# Substitutions in a minibinder against antitoxin YobK

The target is antitoxin YobK from Planctomycetia, possibly a single domain of the protein.

Target sequence: MHSHIDAFPDKQCGAGANDDDIASAETALGIQFPESYRSFLRKVGWGEFSYELLYGLGMDTPDPLGLVRNTLSERHEASPPLPLHFLPVMNDGAGNNYCLDTSRLVSGECPVVFWDHEQGNNQTPDVEAESFDLWLIELLEELLQG

Starting minibinder: MSEAEIKEEFEKLIKRMKEEGFTKEEMKEEVEKEIEKLKEEEPELAPHQILAIEKYALQEIGRELFK

Predicted complex (target, then binder):
């Protein structure tokens, strides 16, 4: 994951978040973050890779990319409301979110799923990747293909 | 105005800024100003709609510059 981030040419990233900020976000959201996403938050914080905007943490996080604000907005202001165990990490620009399904946390990792706001509360989200780091590697490789 | 109509207005603004030679950072600054105006001019928009519009506009800047 980090070697792909470091090698990506057209990016803006944060300075990272400390462990206290990460733990505070976990407490505020009632979610345990998978280790690959915690590693991203710690080292990178947030990211803009070409035109894709990843939510995150850190004192330098742009307001629209705040992880806690976006998660609470999707839970409490969006329709259908985001399930409490889903952590959104990227919006697709049409109101849908790529989310970490923390109800399936196994050995410190969980799948990335696609939450489609048009399919209603009882949707069975598609699994896009088995973990955040695999999902992000694939995303960065696809963006390089243009 | 609906959220969709406002997103279309941001698309038009971004295309014009590209044609006028704005840098990516200049476009982001103008979007931020327009978002603040939007909050004042469209008080019926919910906070999550404003957030969605701002994210969409930031993504559209990126997409437009890679055409």
């Amino acid at each position: 994951m980090h070697s792909h981030i470091d090698a990506f040419p057209d990016k803006q990233c944060g300075a990272g978040a400390n462990d206290d900020d990460i733990a505070s976000a976990e407490t505020a959201l009632g979610i345990q973050f998978p280790e690959s996403y915690r590693s991203f938050l710690r080292k990178v914080g947030w990211g803009e890779f070409s035109y894709e905007l990843l939510y995150g943490l850190g004192m330098d996080t742009p307001d629209p990319l705040g992880l806690v604000r976006n998660t609470l907005s999707e839970r409490h202001e969006a329709s259908p409301p985001l399930p409490l165990h889903f952590l959104p990490v990227m919006n697709d620009g049409a109101g849908n979110n790529y989310c970490l399904d923390t109800s399936r946390l196994v050995s410190g990792e969980c799948p990335v799923v696609f939450w489609d706001h048009e399919q209603g509360n009882n949707q069975t989200p598609d699994v896009e990747a088995e973990s955040f780091d695999l999902w992000l590697i694939e995303l960065l490789e696809e963006l390089l293909q243009g | 105005m609906s959220e969709a109509e406002i997103k279309e207005e941001f698309e038009k603004l971004i295309k014009r800024m590209k044609e006028e030679g704005f840098t990516k950072e200049e476009m982001k600054e103008e979007v931020e100003k327009e978002i603040e105006k939007l909050k004042e001019e469209e008080p019926e928009l919910a906070p999550h709609q404003i957030l969605a519009i701002e994210k969409y506009a930031l993504q559209e800047i990126g997409r437009e510059l890679f055409k």

Every structure and every verdict on binding here comes from a computed prediction, not a measurement.

## Step 1: Phe66 to Lys

The Phe66 to Lys variant, altered at the end of the binder's third helix, is predicted to bind more strongly than the starting design. Phe66 rests against the target's Ser50. Lysine instead lies along target Tyr51 and hydrogen bonds to the backbone of Leu143 and Gly146, near the target's C-terminus. A flexible amine may suit this spot better than a ring, even though binder Gln59 loses its hydrogen bond to the target's Asn91 backbone. This variant becomes the parent sequence.

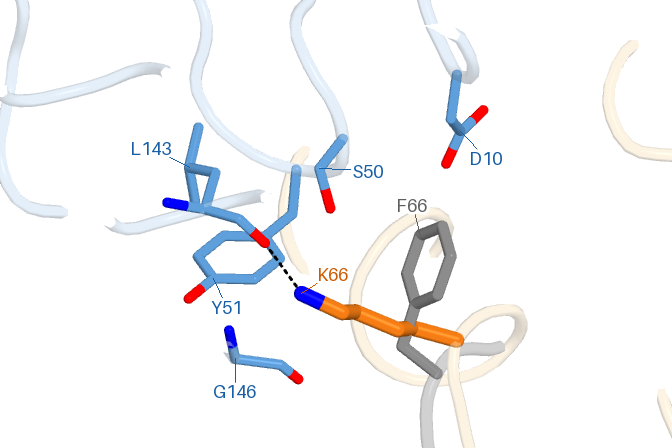
Phe66 to Lys, with the old side chain in gray, the new one in orange, and target residues including Ser50, Tyr51, Leu143 and Gly146 in blue. Each close-up shows one of several predicted models, with close polar atoms joined by dashes; only those that persist from model to model count as bonds in the text.

## Step 2: Glu54 to Tyr

Glu54 to Tyr, in the middle of helix 3, is likely very detrimental to binding. Glutamate sits against the target's Pro64. Tyrosine keeps that contact and reaches target Leu53, while binder Lys66 loses its bond to the Leu143 backbone. The added contact apparently does not make up for a bulkier side chain or the missing charge. Glu54 stays.

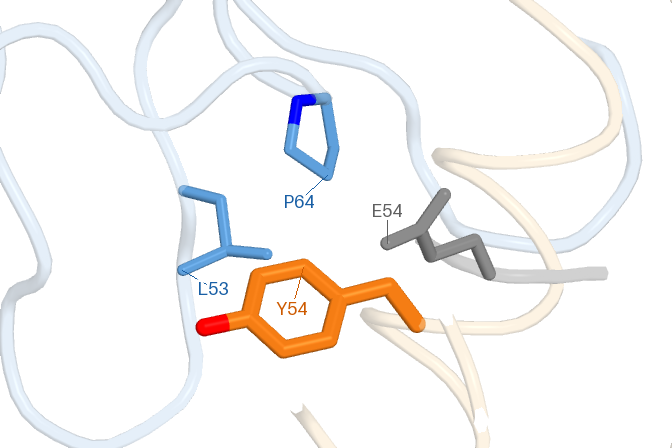
Glu54 to Tyr beside target Leu53 and Pro64.

## Step 3: Gln59 to Ile

Farther along helix 3, changing Gln59 to Ile increases the binder's predicted affinity. Both side chains touch Leu53 on a target strand, but isoleucine offers it a wholly nonpolar partner, a plausible reason for the gain. Binder Arg63 also picks up a hydrogen bond to the backbone of target Asp92. Ile59 joins Lys66 in the parent sequence.

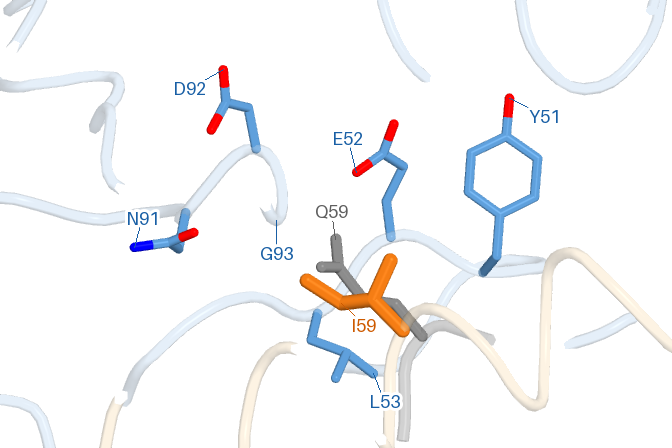
Gln59 to Ile, with target residues including Tyr51, Leu53, Asn91 and Asp92.

## Step 4: Phe22 to Trp

Phe22 to Trp, in a binder loop, likely makes binding neither tighter nor looser. Neither ring has any lasting contact with the target, so the larger one has little to offer the interface. The parent sequence keeps Phe22.

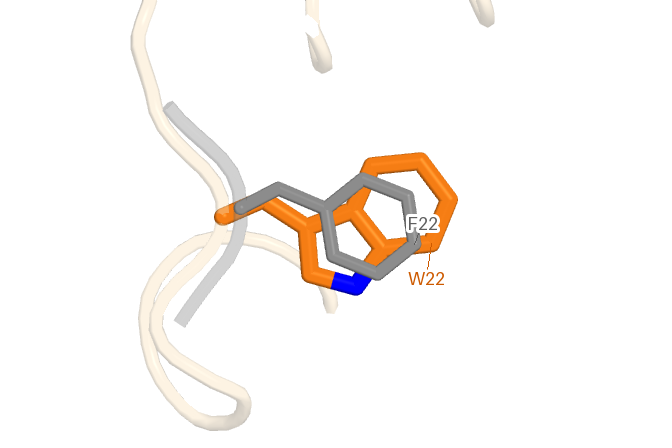
Phe22 to Trp, with no target residue near enough to draw.

## Step 5: Glu54 to Tyr, with Ile59 present

Honestly, the Glu54 to Tyr mutant looks like a big step backward in this prediction too. Tyrosine now touches only the target's Pro64, just as glutamate does. The penalty appears with either glutamine or isoleucine at binder position 59, which points to position 54 itself. The substitution is dropped.

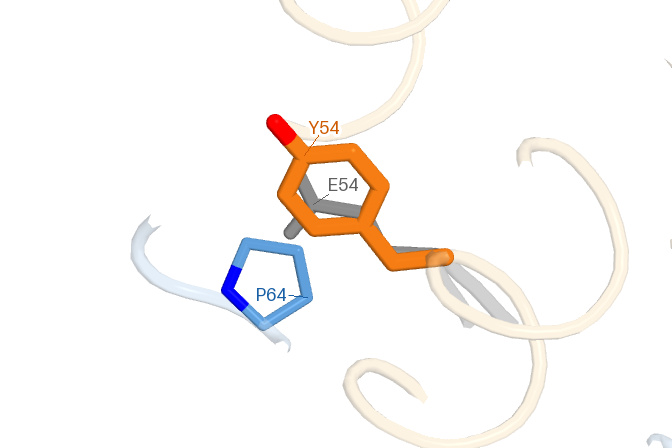
Glu54 to Tyr beside target Pro64.

## Step 6: Lys55 to Leu

The Lys55 to Leu variant, changed at the center of helix 3, is expected to bind more strongly than the parent sequence. Lysine leans on the target's Tyr55 and hydrogen bonds to both that residue and Asn70. Leucine gives up the hydrogen bonds and nestles among target Tyr55, Pro64 and Asn91. Burying a charge is costly, so a hydrocarbon side chain may fill this space more comfortably. Leu55 is carried forward.

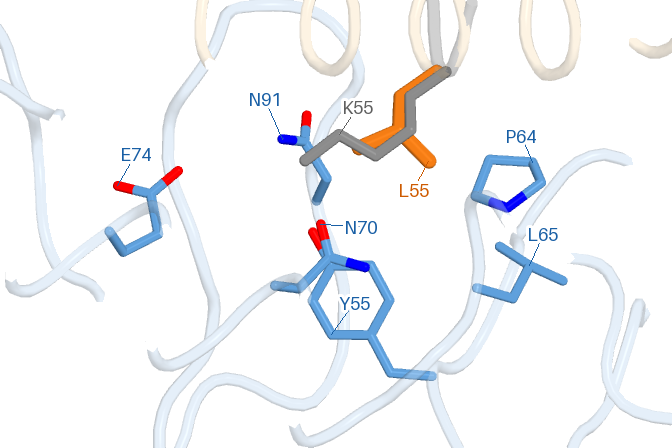
Lys55 to Leu among target residues including Tyr55, Pro64, Asn70 and Asn91.

## Step 7: Leu55 to Gly

Leu55 to Gly is likely to harm binding severely. Where leucine meets the target's Tyr55, Pro64 and Asn91, glycine has no side chain to offer, and it also tends to destabilize helices. Either effect could matter, but the variant's placement on the target is too uncertain to read contacts from. Leu55 stays.

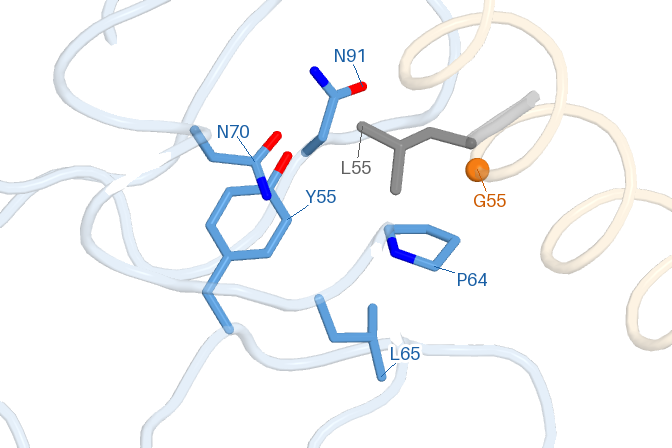
Leu55 to Gly, with target Tyr55, Pro64, Leu65, Asn70 and Asn91.

## Step 8: Pro47 to Phe

At the start of helix 3, the Pro47 to Phe change sharply decreases predicted affinity. Proline only grazes the target's Glu77, whereas phenylalanine lies against Arg69, Ser73 and Glu77 on a target helix. That polar surface may be a poor home for a hydrophobic ring. Proline also fits well in the first turn of a helix, so its value may be structural. The parent sequence keeps it.

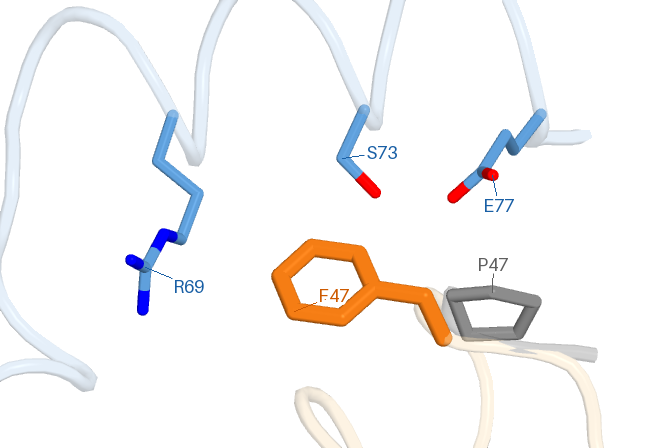
Pro47 to Phe near target Arg69, Ser73 and Glu77.

## Step 9: Glu54 to Phe

Glu54 to Phe likely makes for a much looser binder. Phenylalanine touches the target's Pro64, as glutamate does, so the contacts do not explain the drop. Since tyrosine fares as badly, its hydroxyl is probably not the issue; the ring's bulk or the loss of the acid seems more likely. Glu54 remains.

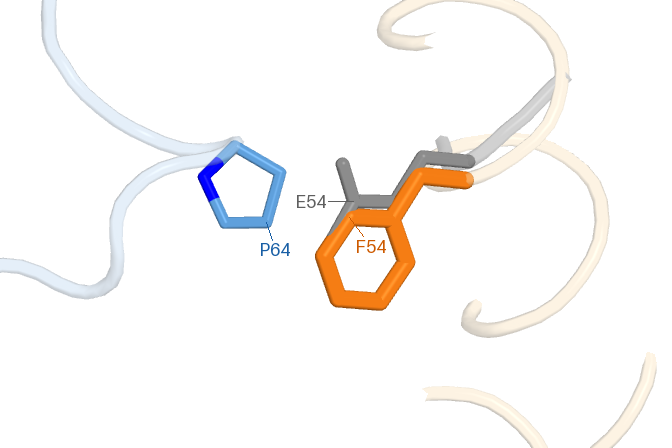
Glu54 to Phe beside target Pro64.

## Step 10: Leu51 to Val

The Leu51 to Val mutant, early in helix 3, looks like a major setback in the model. In the parent sequence, leucine spans the target's Pro64, Arg69 and Asn70. Valine reaches only Pro64, and binder Leu58 shifts from Pro64 to target Leu53. The shorter side chain appears unable to bridge the target's loop and helix, so being hydrophobic is not enough here. Leu51 is retained.

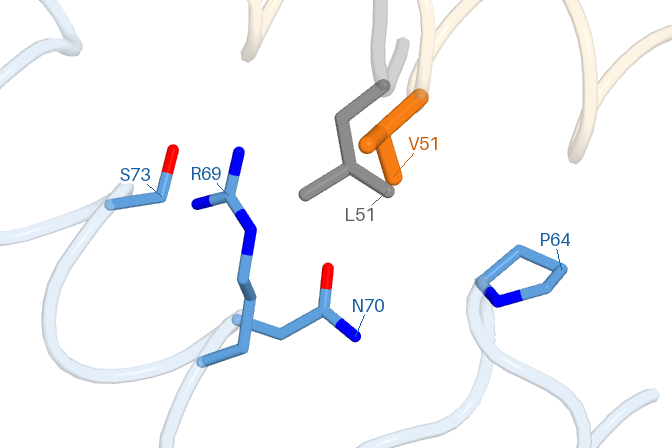
Leu51 to Val, with target Pro64, Arg69, Asn70 and Ser73.

## Step 11: Tyr56 to Phe

The Tyr56 to Phe variant, also in helix 3, is predicted to bind on par with the parent sequence. Both rings merely brush Gly93 in a target loop, suggesting that the hydroxyl contributes little. The substitution is not kept.

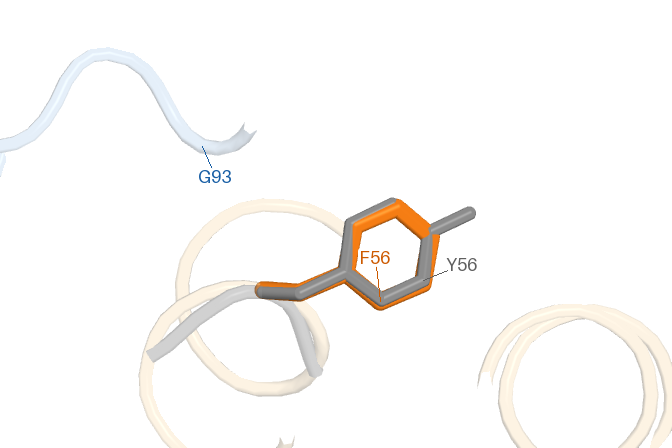
Tyr56 to Phe near target Gly93.

## Step 12: Ile59 to Asn

Ile59 to Asn is likely detrimental to binding. Asparagine forms a hydrogen bond to the backbone of the target's Tyr51 but abandons isoleucine's contact with Leu53. Isoleucine has now outdone both glutamine and asparagine, which suggests that this position benefits more from nonpolar contact than from an amide. Ile59 stays.

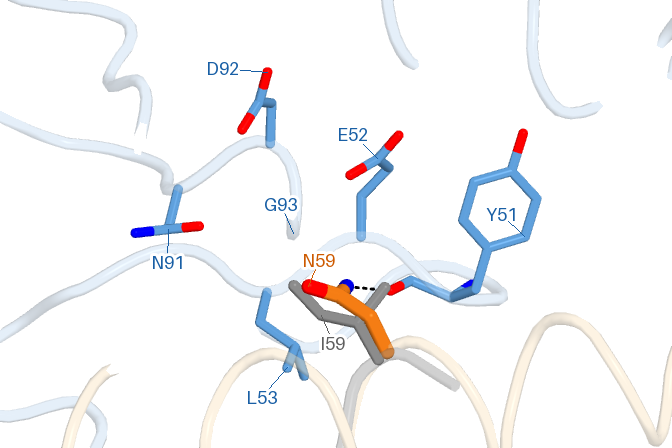
Ile59 to Asn, with target residues including Tyr51, Leu53 and Asn91.

## Step 13: Lys24 to Arg

In the binder's second helix, changing Lys24 to Arg leaves predicted affinity about the same. Both form a salt bridge with the target's Glu48. Arginine also lies against that residue and hydrogen bonds to the target's Ser50 backbone, with no evident benefit. The shared positive charge may be what counts. The parent sequence keeps Lys24.

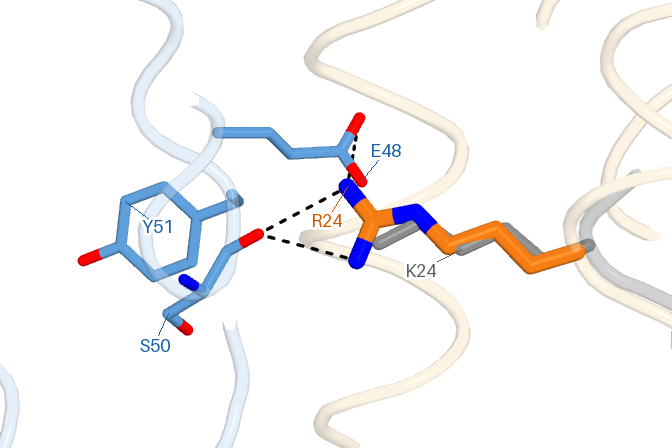
Lys24 to Arg beside target Glu48, Ser50 and Tyr51.

## Step 14: Tyr56 to Ala

Tyr56 to Ala likely leaves the binder about as tight as the parent sequence. Alanine, like tyrosine, has only a glancing contact with the target's Gly93. Removing the entire ring makes little difference, so it probably does little for the interface. Tyr56 stays by default.

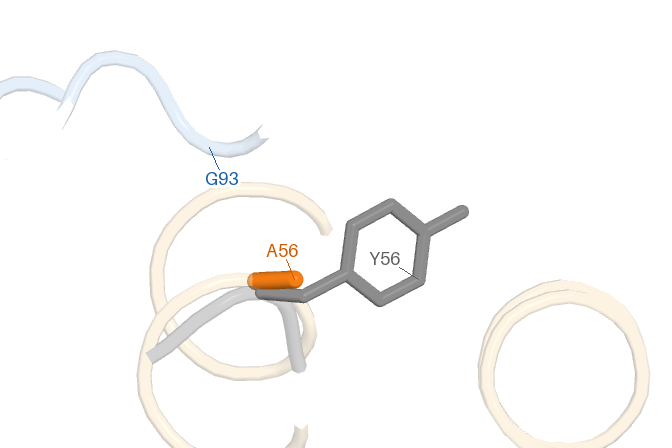
Tyr56 to Ala near target Gly93.

## Step 15: His48 to Tyr

The His48 to Tyr mutant, near the start of helix 3, looks like a step backward in predicted binding. Histidine rests against the target's Glu77 and Ala78, hydrogen bonds to Ser73, and makes a backbone hydrogen bond with Glu77. Tyrosine keeps the surface contact but loses the hydrogen bonds. Histidine's compact ring, with its polar nitrogens, seems the better match for this end of the target helix, and it is retained.

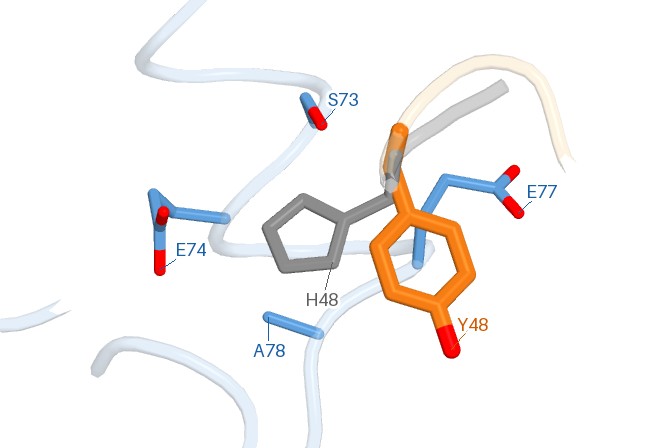
His48 to Tyr, with target Ser73, Glu74, Glu77 and Ala78.

## Step 16: Arg63 to His

The Arg63 to His variant, altered late in helix 3, is expected to bind far more weakly than the parent sequence. Arginine lies along the target's Tyr51 and hydrogen bonds to the Asp92 backbone, while the shorter histidine hardly reaches either. Binder His48 also loses its backbone hydrogen bond with target Glu77, and binder Leu55 loses touch with target Pro64. Arginine's reach may therefore help seat the whole helix. Arg63 stays.

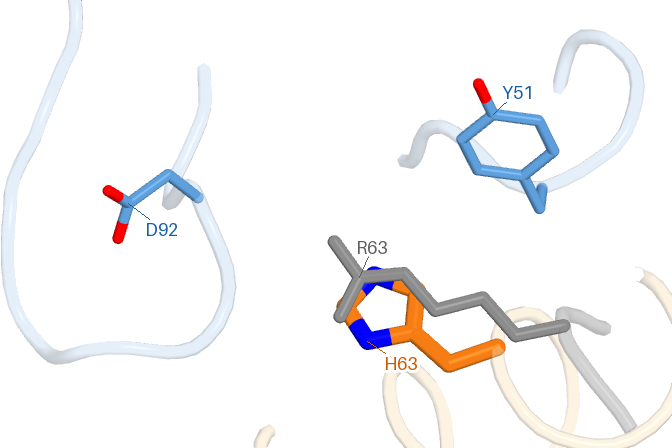
Arg63 to His near target Tyr51 and Asp92.

## Step 17: Pro47 to Ile

Pro47 to Ile is likely to hurt binding badly. Proline skims the target's Glu77 and isoleucine skims Arg69, contacts too slight to explain the result. Phenylalanine touches more of the target and is also heavily penalized, so the common cause may be the loss of proline's backbone constraint, or added hydrophobic bulk. Pro47 remains.

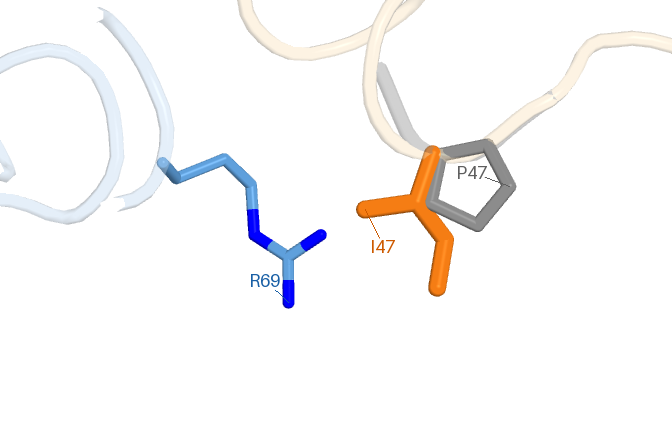
Pro47 to Ile near target Arg69, with the old binder overlaid on the new pose.

## Step 18: Tyr56 to His

The Tyr56 to His change does not appreciably alter predicted affinity. Histidine turns tyrosine's faint contact with the target's Gly93 into a hydrogen bond to that residue's backbone. At the rim of an interface, such a bond competes with water and may yield little net gain. The parent sequence is unchanged.

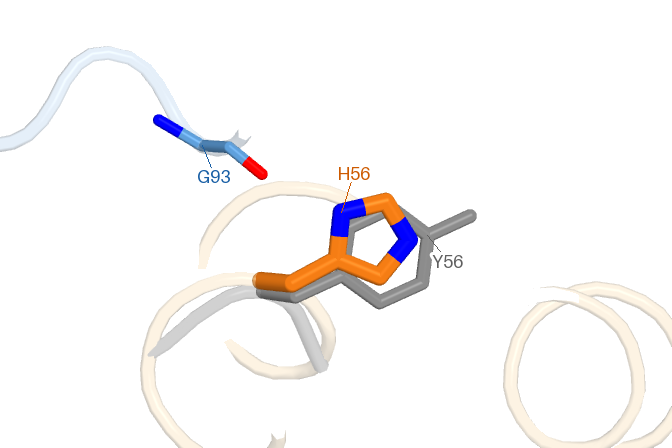
Tyr56 to His near target Gly93.

## Step 19: Leu55 to Glu

Leu55 to Glu likely loosens binding greatly. Glutamate still touches the target's Tyr55 and Asn91 and adds a hydrogen bond to that tyrosine, but it loses Pro64. Elsewhere, binder Lys24 gains a salt bridge with target Asp10 and binder Leu51 meets target Asp63, while binder His48 loses its backbone hydrogen bond with target Glu77. Leucine has now outperformed side chains of both charges as well as glycine, consistent with a site that needs nonpolar filling. Leu55 stays.

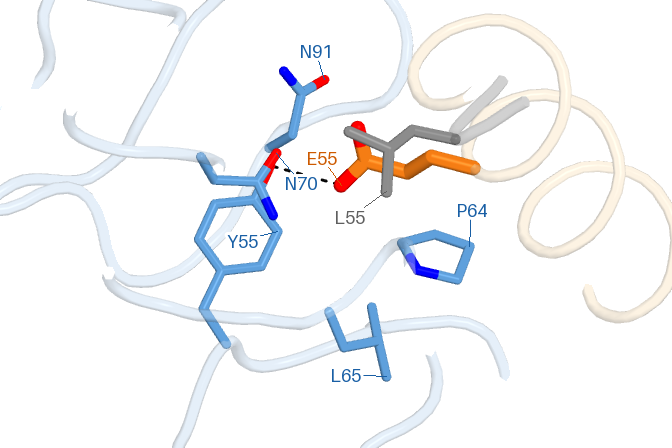
Leu55 to Glu among target Tyr55, Pro64, Leu65, Asn70 and Asn91.

## The final design

The best design carries Phe66 to Lys, Gln59 to Ile and Lys55 to Leu. It is predicted to bind far better than the starting minibinder, with a confidently modelled interface.

Final sequence: MSEAEIKEEFEKLIKRMKEEGFTKEEMKEEVEKEIEKLKEEEPELAPHQILAIELYALIEIGRELKK

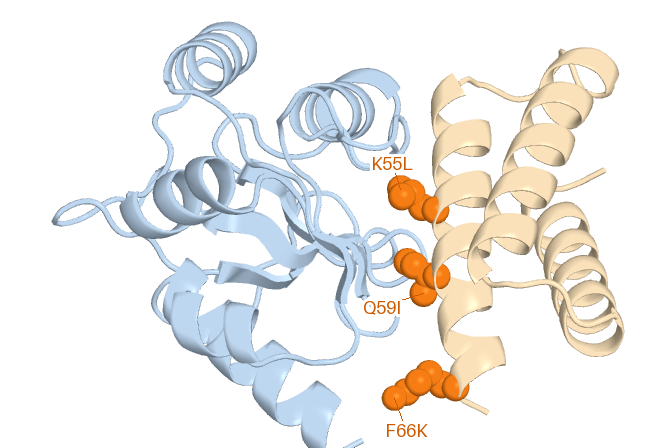
The final complex, with the target in pale blue, the binder in pale orange, and side chains that differ from the start as orange spheres.

## What YobK wants from a binder

The predictions favor a hydrophobic stripe along binder helix 3. Leu51 spans the target's Pro64, Arg69 and Asn70, Leu55 fits among Tyr55, Pro64 and Asn91, and Ile59 covers Leu53. Binder Leu58 also meets Pro64, though it was never varied.

Around that stripe, they favor polar side chains: His48 for the target's Ser73 and Glu77, and the long Arg63 for Tyr51 and the Asp92 backbone. On helix 2, lysine or arginine at position 24 pairs with target Glu48, as does the unvaried Lys28, which also hydrogen bonds to Gln12. Lysine is preferred to phenylalanine at binder position 66, although its contacts are not part of the final modelled interface. Binder positions 22 and 56 tolerate the substitutions tried.

The predictions argue against aromatic rings in place of Glu54, large hydrophobic residues in place of Pro47, and tyrosine at 48. They also disfavor shorter side chains at 51 or 63, a charge or glycine at 55, and an amide at 59. At the center of this interface, well-fitted nonpolar contact appears to be worth more than an extra hydrogen bond.